The target was an FAD-binding oxidoreductase from Pseudomonadota, possibly a single domain of it.

Target sequence: RLYPQPEAVSAAVCNFPTLDAAVQSVIGIIQMGVPVARVEFMDAASVRSVNLHSKLTLRETPLLVFEFHGSPAGVQEQAETVQAITAEHGGMDFEWA

Starting minibinder sequence: RLSPRQAALAFVLEAGVEAIESREPDRLRFDDVLRPAPGVSVKIEFRTDPDGSVTLDVTIEFDDDGEVGRITARFRRQSPDAFSFRIEQEL

Folding the sequences together gives this model.
Amino acid sequence: RLYPQPEAVSAAVCNFPTLDAAVQSVIGIIQMGVPVARVEFMDAASVRSVNLHSKLTLRETPLLVFEFHGSPAGVQEQAETVQAITAEHGGMDFEWA
Amino acid sequence: RLSPRQAALAFVLEAGVEAIESREPDRLRFDDVLRPAPGVSVKIEFRTDPDGSVTLDVTIEFDDDGEVGRITARFRRQSPDAFSFRIEQEL
């Protein structure tokens, strides 16, 4: 049965000291079964390119970007679980909204 | 415990990163489709562009007891210092 409520969408970002730390975080998220709608990884050079092109000031380290879809409570649960997993693998500056 | 879908995605992520990191792609089968579990198929497309950048596209399709889904992943190395990937789930 379809519910009338609209789907919530949220995004999160997290920096990492290494490519391996970011990859292990994604593997852990997959293993936990978190249904993240999108995960993007960019290494430091790619982040620098984004900063230059889009005139942003993102921290230029390996970076994960997540997108969550679901109920407001479901989005919060995904974000909290992903935050815990990234922290286990050395994730830094986790932010979501 | 990993579901077959989760196991296939974890395997593809690890193998895809290794293949793109200038390992030979023979660790990923380049046959049209891998079938790591009942109801799960993995399609892999590998290409090298004229500028030398490398792209690996992976599509995972699954039928998990009537819940059909699709996961797509793209791994890209544009230069020795520029690596990225994107994973999308349509569940």
């Amino acid at each position: 049965r379809l519910y009338p409520q609209p789907e919530a969408v949220s995004a999160a970002v997290c920096n990492f000291p290494t490519l391996d730390a970011a990859v292990q975080s994604v593997i852990g998220i997959i293993q936990m079964g978190v249904p993240v709608a999108r995960v993007e990884f960019m290494d430091a050079a790619s982040v620098r390119s984004v900063n230059l092109h889009s005139k942003l000031t993102l921290r230029e380290t390996p970076l994960l970007v997540f997108e969550f879809h679901g109920s407001p409570a479901g989005v919060q649960e995904q974000a909290e679980t992903v935050q815990a997993i990234t922290a286990e693998h050395g994730g830094m500056d986790f932010e979501w909204a | 415990r990993l579901s077959p879908r989760q196991a296939a995605l974890a395997f593809v992520l690890e193998a895809g990163v290794e293949a793109i990191e200038s390992r030979e792609p023979d660790r990923l089968r380049f046959d049209d489709v891998l079938r790591p579990a009942p109801g799960v198929s993995v399609k892999i497309e590998f290409r090298t562009d004229p500028d030398g950048s490398v792209t690996l596209d992976v599509t995972i399709e699954f039928d998990d007891d009537g819940e059909v889904g699709r996961i797509t992943a793209r791994f890209r190395r544009q230069s020795p210092d520029a690596f990225s990937f994107r994973i999308e789930q349509e569940l």

All structures and outcomes here were computed, not measured, by modelling each complex and assessing its binding interface.

The first variant, I87V/Q89W, lowered predicted affinity sharply. Both positions lay in the binder's fourth strand and kept their backbone hydrogen bonds to target V39 and A37. W89 added packing against target I30 and V36 through V39, but lost the hydrogen bond from Q89 to the target V36 backbone. The bulky ring or the shorter side chain at 87 may have fitted poorly, and the starting design remained the parent sequence.

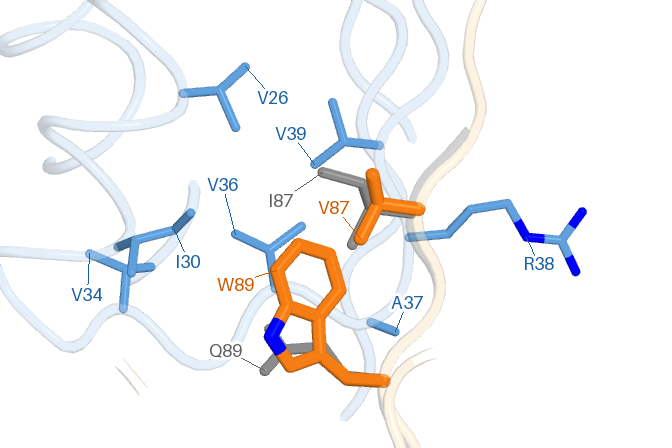
I87V/Q89W near target I30 and V36 through V39, with old side chains in gray, new ones in orange and target residues in blue. Each close-up shows one of several predicted models, with close polar atoms joined by dashes; the description keeps to bonds found in a majority of the models.

L9I/F85L also came out far behind in the prediction and was dropped. In the binder's first helix, I9 still touched target I30. In the fourth strand, L85 kept its backbone hydrogen bond to target F41 but gave up the phenylalanine's packing against target V26 and F41. Binder F83 also lost its backbone pairing with target D43.

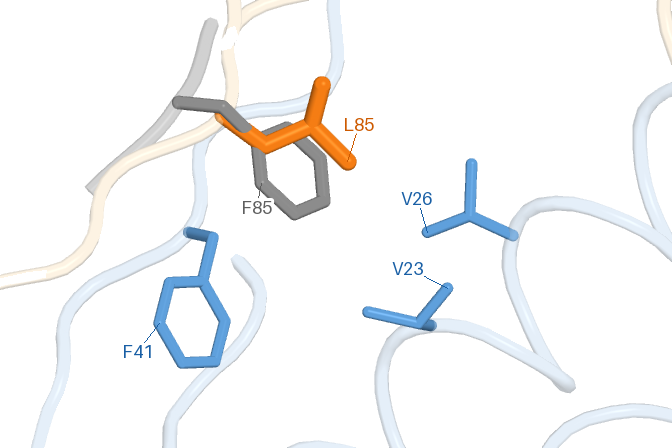
F85L beside target V23, V26 and F41.

With E21D/F85Y, predicted affinity fell steeply, and the parent sequence stayed. The variant could not be placed reliably on the target, so its contacts offered no explanation. Binder E21, in the first helix, had only grazed target L19, whereas Y85 brought a polar hydroxyl to a hydrophobic site, a plausible but unisolated cause.

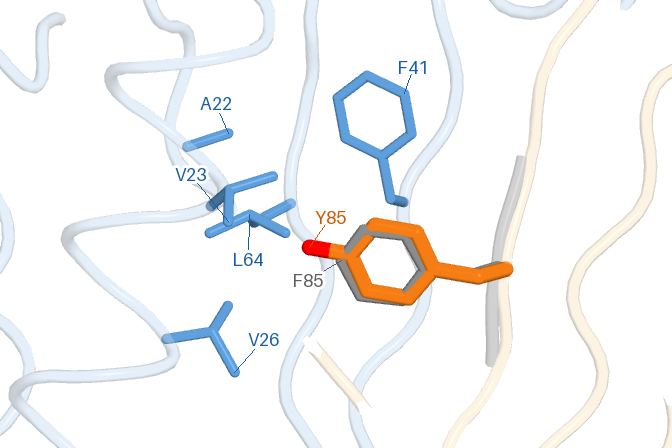
F85Y among target A22, V23, V26, F41 and L64.

F85L by itself caused a large fall in predicted affinity and was discarded. The backbone bond to target F41 again survived while the packing on target V26 and F41 disappeared. Leucine is hydrophobic too, so this site probably needed the reach and flat face of the aromatic ring.

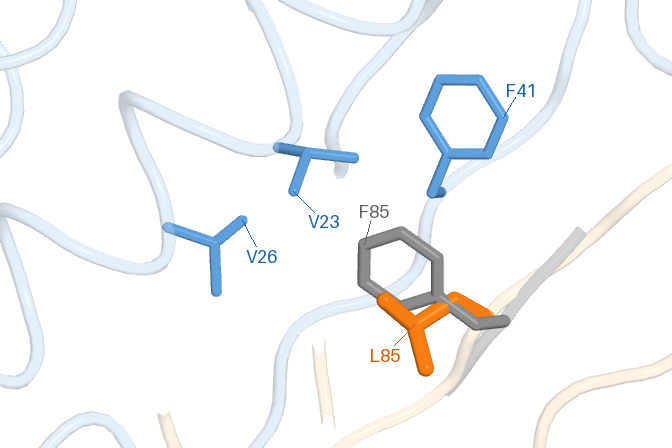
F85L with target V23, V26 and F41.

A82G raised predicted affinity and gave a new parent sequence. In the loop before the fourth strand, either residue only brushed target D43, A45 and S46. Neighbouring binder D81 now packed against target A45, though it also approached the like charge of target D43, and binder R86 lost its salt bridge to target E40. These mixed changes did not clearly explain the gain, but glycine's backbone freedom may have let the loop settle better.

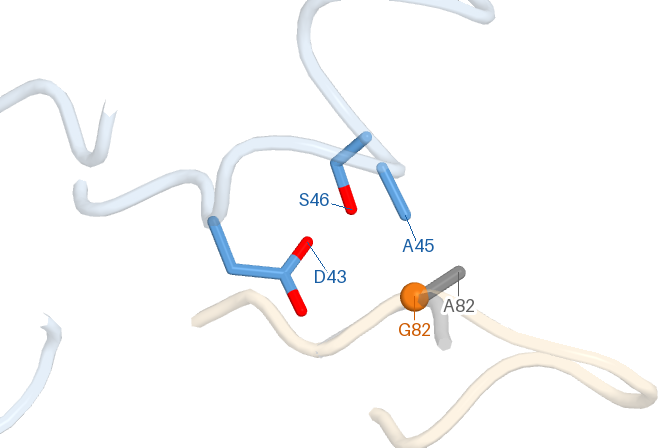
A82G near target D43, A45 and S46.

Q6R/D57T/E67R/F83L left predicted affinity about level and was not kept. R6, in the first helix, hydrogen-bonded to the backbone of target Q31 and lay against target G33, while binder positions 57 and 67 made no lasting contact. L83 preserved the packing on target L19 and F41 and the backbone bonds to target D43 and S46, suggesting that a ring mattered less here than at 85.

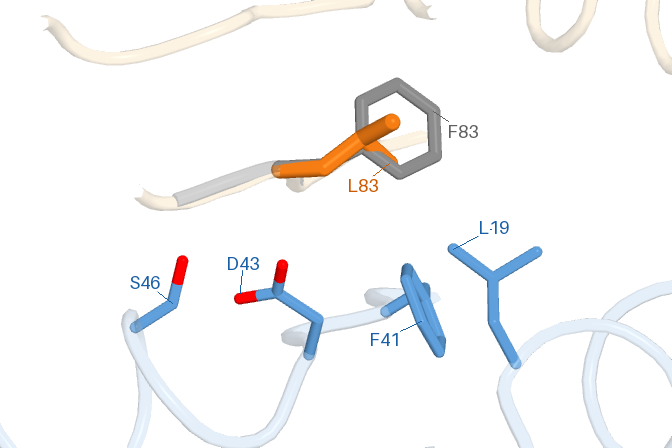
F83L beside target L19, F41, D43 and S46.

E88T made little difference to the prediction, so the parent sequence stood. In the fourth strand, E88 had packed against target R38 and formed a salt bridge with it, whereas threonine scarcely reached target A37 or R38. The ion pair apparently contributed little, as is common when water can solvate both charges.

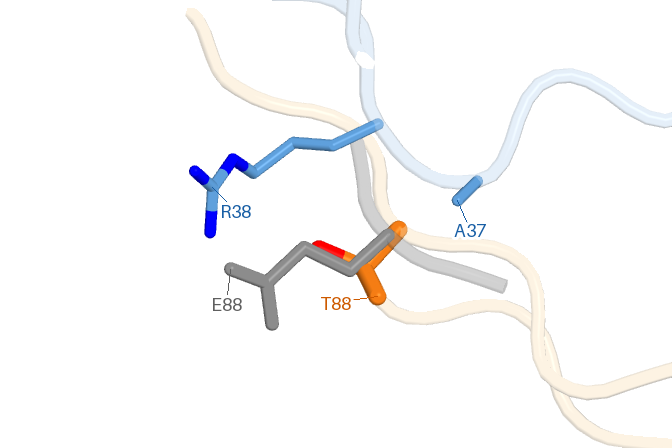
E88T next to target A37 and R38.

The variant L2Y/E21W/F85Y/L91M came out behind in the prediction and was set aside. Near the binder's N-terminus, Y2 added a hydrogen bond to target Q31, and in the helix W21 packed against target L19. Y85, however, held on to target F41 without packing on V26, and the terminal M91 lost a faint contact with target P35. Losing the V26 contact echoed F85L, though no single substitution could be blamed.

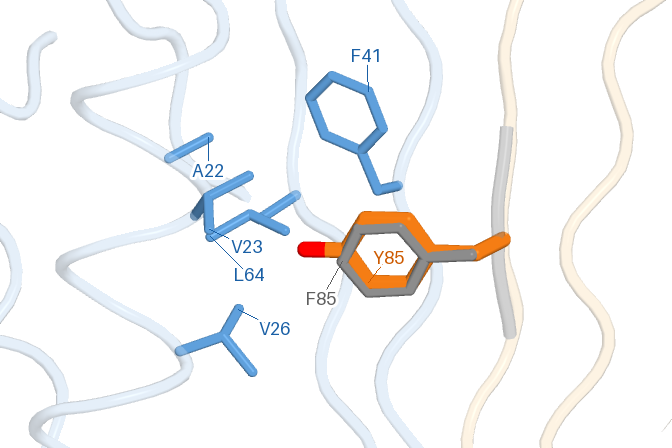
F85Y amid target A22, V23, V26, F41 and L64.

For L9H/F83A/F85V/E88L, predicted affinity dropped heavily, and the variant was not carried forward. No dependable bound arrangement emerged. The substitutions put a polar residue where binder L9 had met target I30, shrank both phenylalanines that had packed on target F41, and removed the charge facing target R38. Together they probably stripped away too much hydrophobic surface.

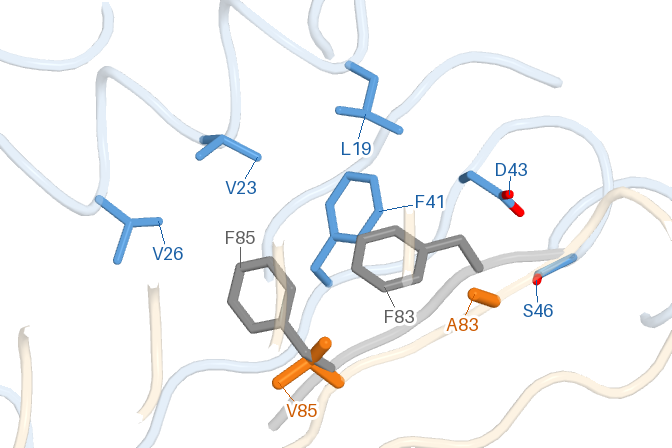
F83A/F85V with target L19, V23, V26, F41, D43 and S46.

E88K, a charge reversal, finished about even with the parent sequence in the prediction and did not replace it. The salt bridge to target R38 vanished, and lysine made only glancing contact with target A37 and R38. As with threonine, this suggested a tolerant position.

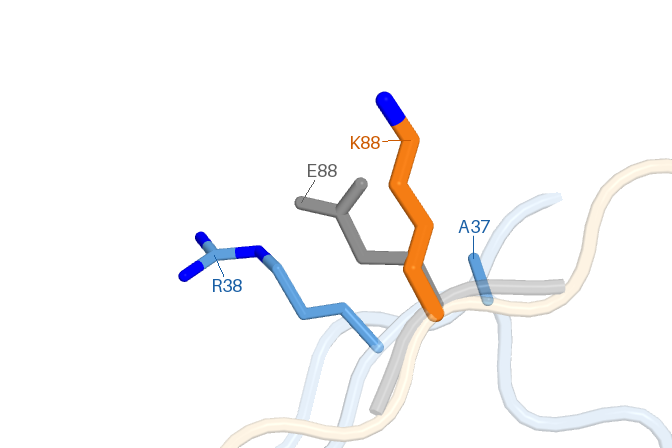
E88K beside target A37 and R38.

After Q89E, predicted affinity was essentially unchanged, as was the parent sequence. Glutamate kept the backbone pairing with target A37 but, lacking the amide donor, lost the bond to the target V36 backbone. Binder V17 and F85 also ceased packing on target V23 and V26, respectively. Neither the V36 bond nor the V26 contact therefore seemed enough, alone, to explain the earlier setbacks.

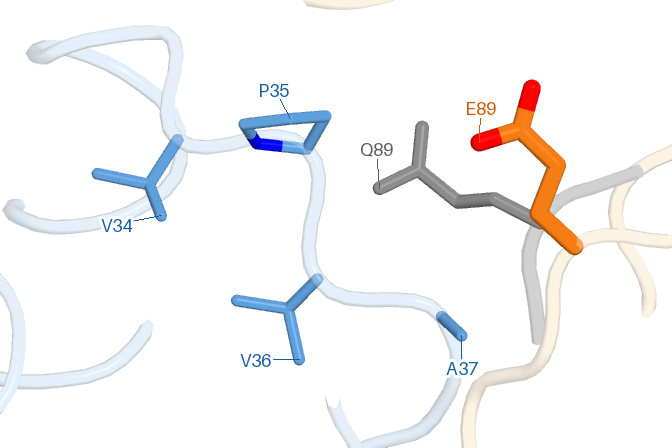
Q89E near target V34, P35, V36 and A37.

E18A/A19L/S84M/E88D came out ahead in the prediction and became the parent sequence. Binder positions 18 and 19, in the first helix, had no persistent target contact before or after. In the strand, M84 packed on target M42 as serine had, and D88 retained the salt bridge to target R38. Meanwhile binder L2, V17 and F83 lost their packing on target Q31, V23 and L19, respectively. The contacts did not account for the gain, though methionine may have offered a better nonpolar surface, or the helix substitutions may have steadied the fold.

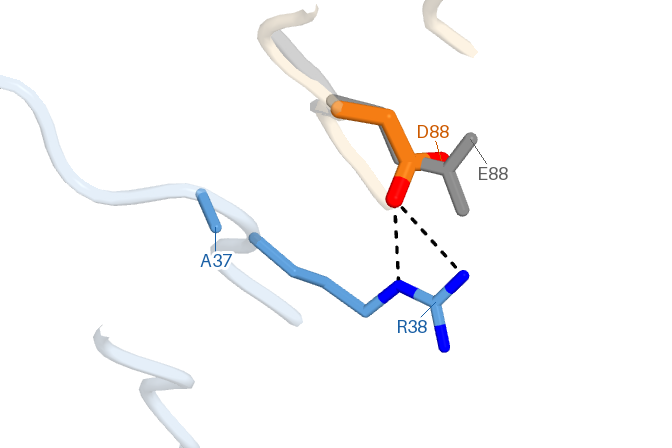
E88D with target A37 and R38.

With F83L/M84S, predicted affinity held steady, and neither substitution was adopted. L83 kept its backbone bonds and packed on target D43 instead of F41, while S84 still met target M42. Binder L2, E14 and F85 regained packing on target Q31, I27 and V26, respectively. Methionine at 84 was evidently dispensable in this combination.

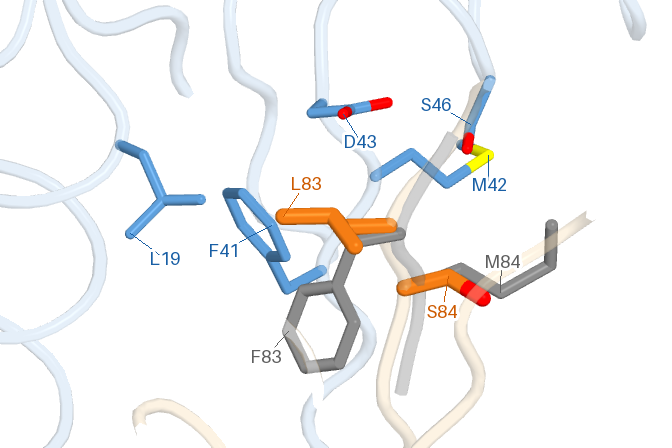
F83L/M84S beside target L19, F41, M42, D43 and S46.

E21R/G82A/M84S/D88E lowered predicted affinity, leaving the parent sequence in place. R21 only skimmed target L19, positions 84 and 88 kept their contacts with target M42 and R38, and binder L2 regained target Q31. With alanine back at 82, binder D81 drew away from target A45 and D43. This mirrored A82G and was consistent with a preference for glycine, although the other substitutions could have contributed.

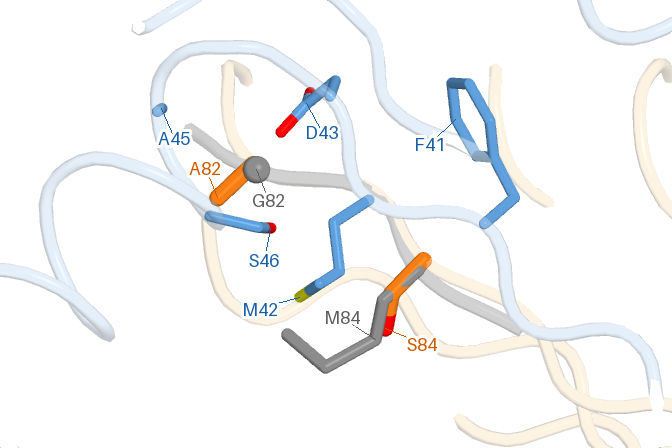
G82A/M84S near target F41, M42, D43, A45 and S46.

Under Q6R/A10I, both in the first helix, predicted affinity rose, and the pair was carried forward. Q6 had hardly touched the target, and A10 had made no stable contact. R6 now packed on target I30 and G33 and hydrogen-bonded to the target Q31 backbone, while I10 packed against target I27, I30 and Q31. Binder L2 and V17 also recovered their contacts. Isoleucine plausibly filled space over a hydrophobic patch that alanine could not reach. Q6R had earlier appeared in a neutral variant, but neither substitution was tested alone.

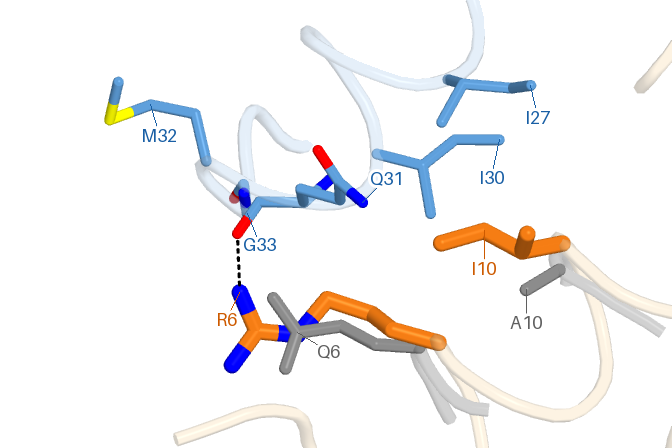
Q6R/A10I against target I27, I30, Q31, M32 and G33.

F46Y/F83L moved ahead of the parent sequence in the prediction and was kept. Binder position 46, in the first strand, made no sustained target contact with either residue. L83 again traded packing on target F41 for D43 and kept its backbone bonds. Binder E14, E21 and M84 gained packing on target I27, L19 and S46, respectively. Since earlier variants containing F83L had been neutral, the gain may have reflected a small resettling of the binder that depended on the surrounding sequence.

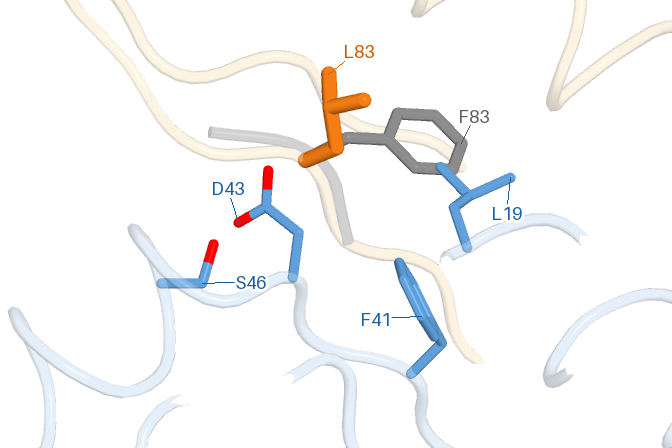
F83L with target L19, F41, D43 and S46.

This last variant was the best overall, far ahead of the starting design in predicted affinity and with a confidently modelled interface. It carried Q6R/A10I/E18A/A19L/F46Y/A82G/F83L/S84M/E88D.

Final sequence: RLSPRRAALIFVLEAGVALIESREPDRLRFDDVLRPAPGVSVKIEYRTDPDGSVTLDVTIEFDDDGEVGRITARFRRQSPDGLMFRIDQEL

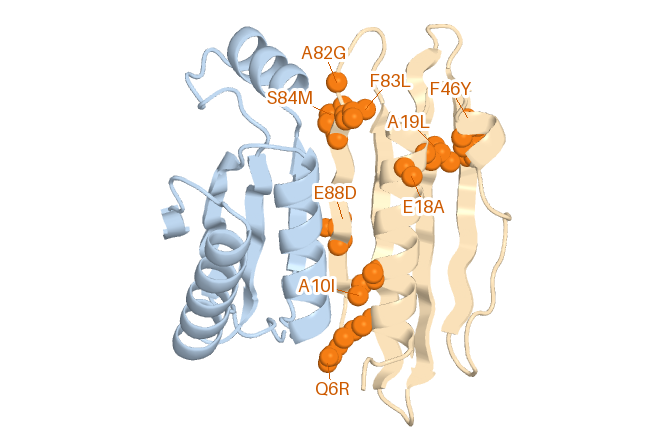
The whole final complex, with the target in pale blue, the binder in pale orange and side chains that differ from the start as orange spheres.

For this target, the predictions favored a binder strand paired with the backbone of target A37, V39, F41 and D43, through binder positions 89, 87, 85 and 83. The clearest side-chain preference was phenylalanine at 85, against target V26 and F41: every variant with leucine, valine or tyrosine there fell behind. Glycine was favored at 82, just before the strand. Position 83 accepted leucine or phenylalanine, 84 methionine or serine, 88 acidic, neutral or basic residues, and 89 glutamine or glutamate.

The predictions also favored a helix covering target V23, V26, I27 and I30 with hydrophobic side chains at binder positions 9, 10, 13 and 17, with R6 reaching toward target G33. They argued against shrinking the hydrophobic anchors, against combining V87 with a bulky W89, and against assuming that added contacts or a salt bridge must improve a design.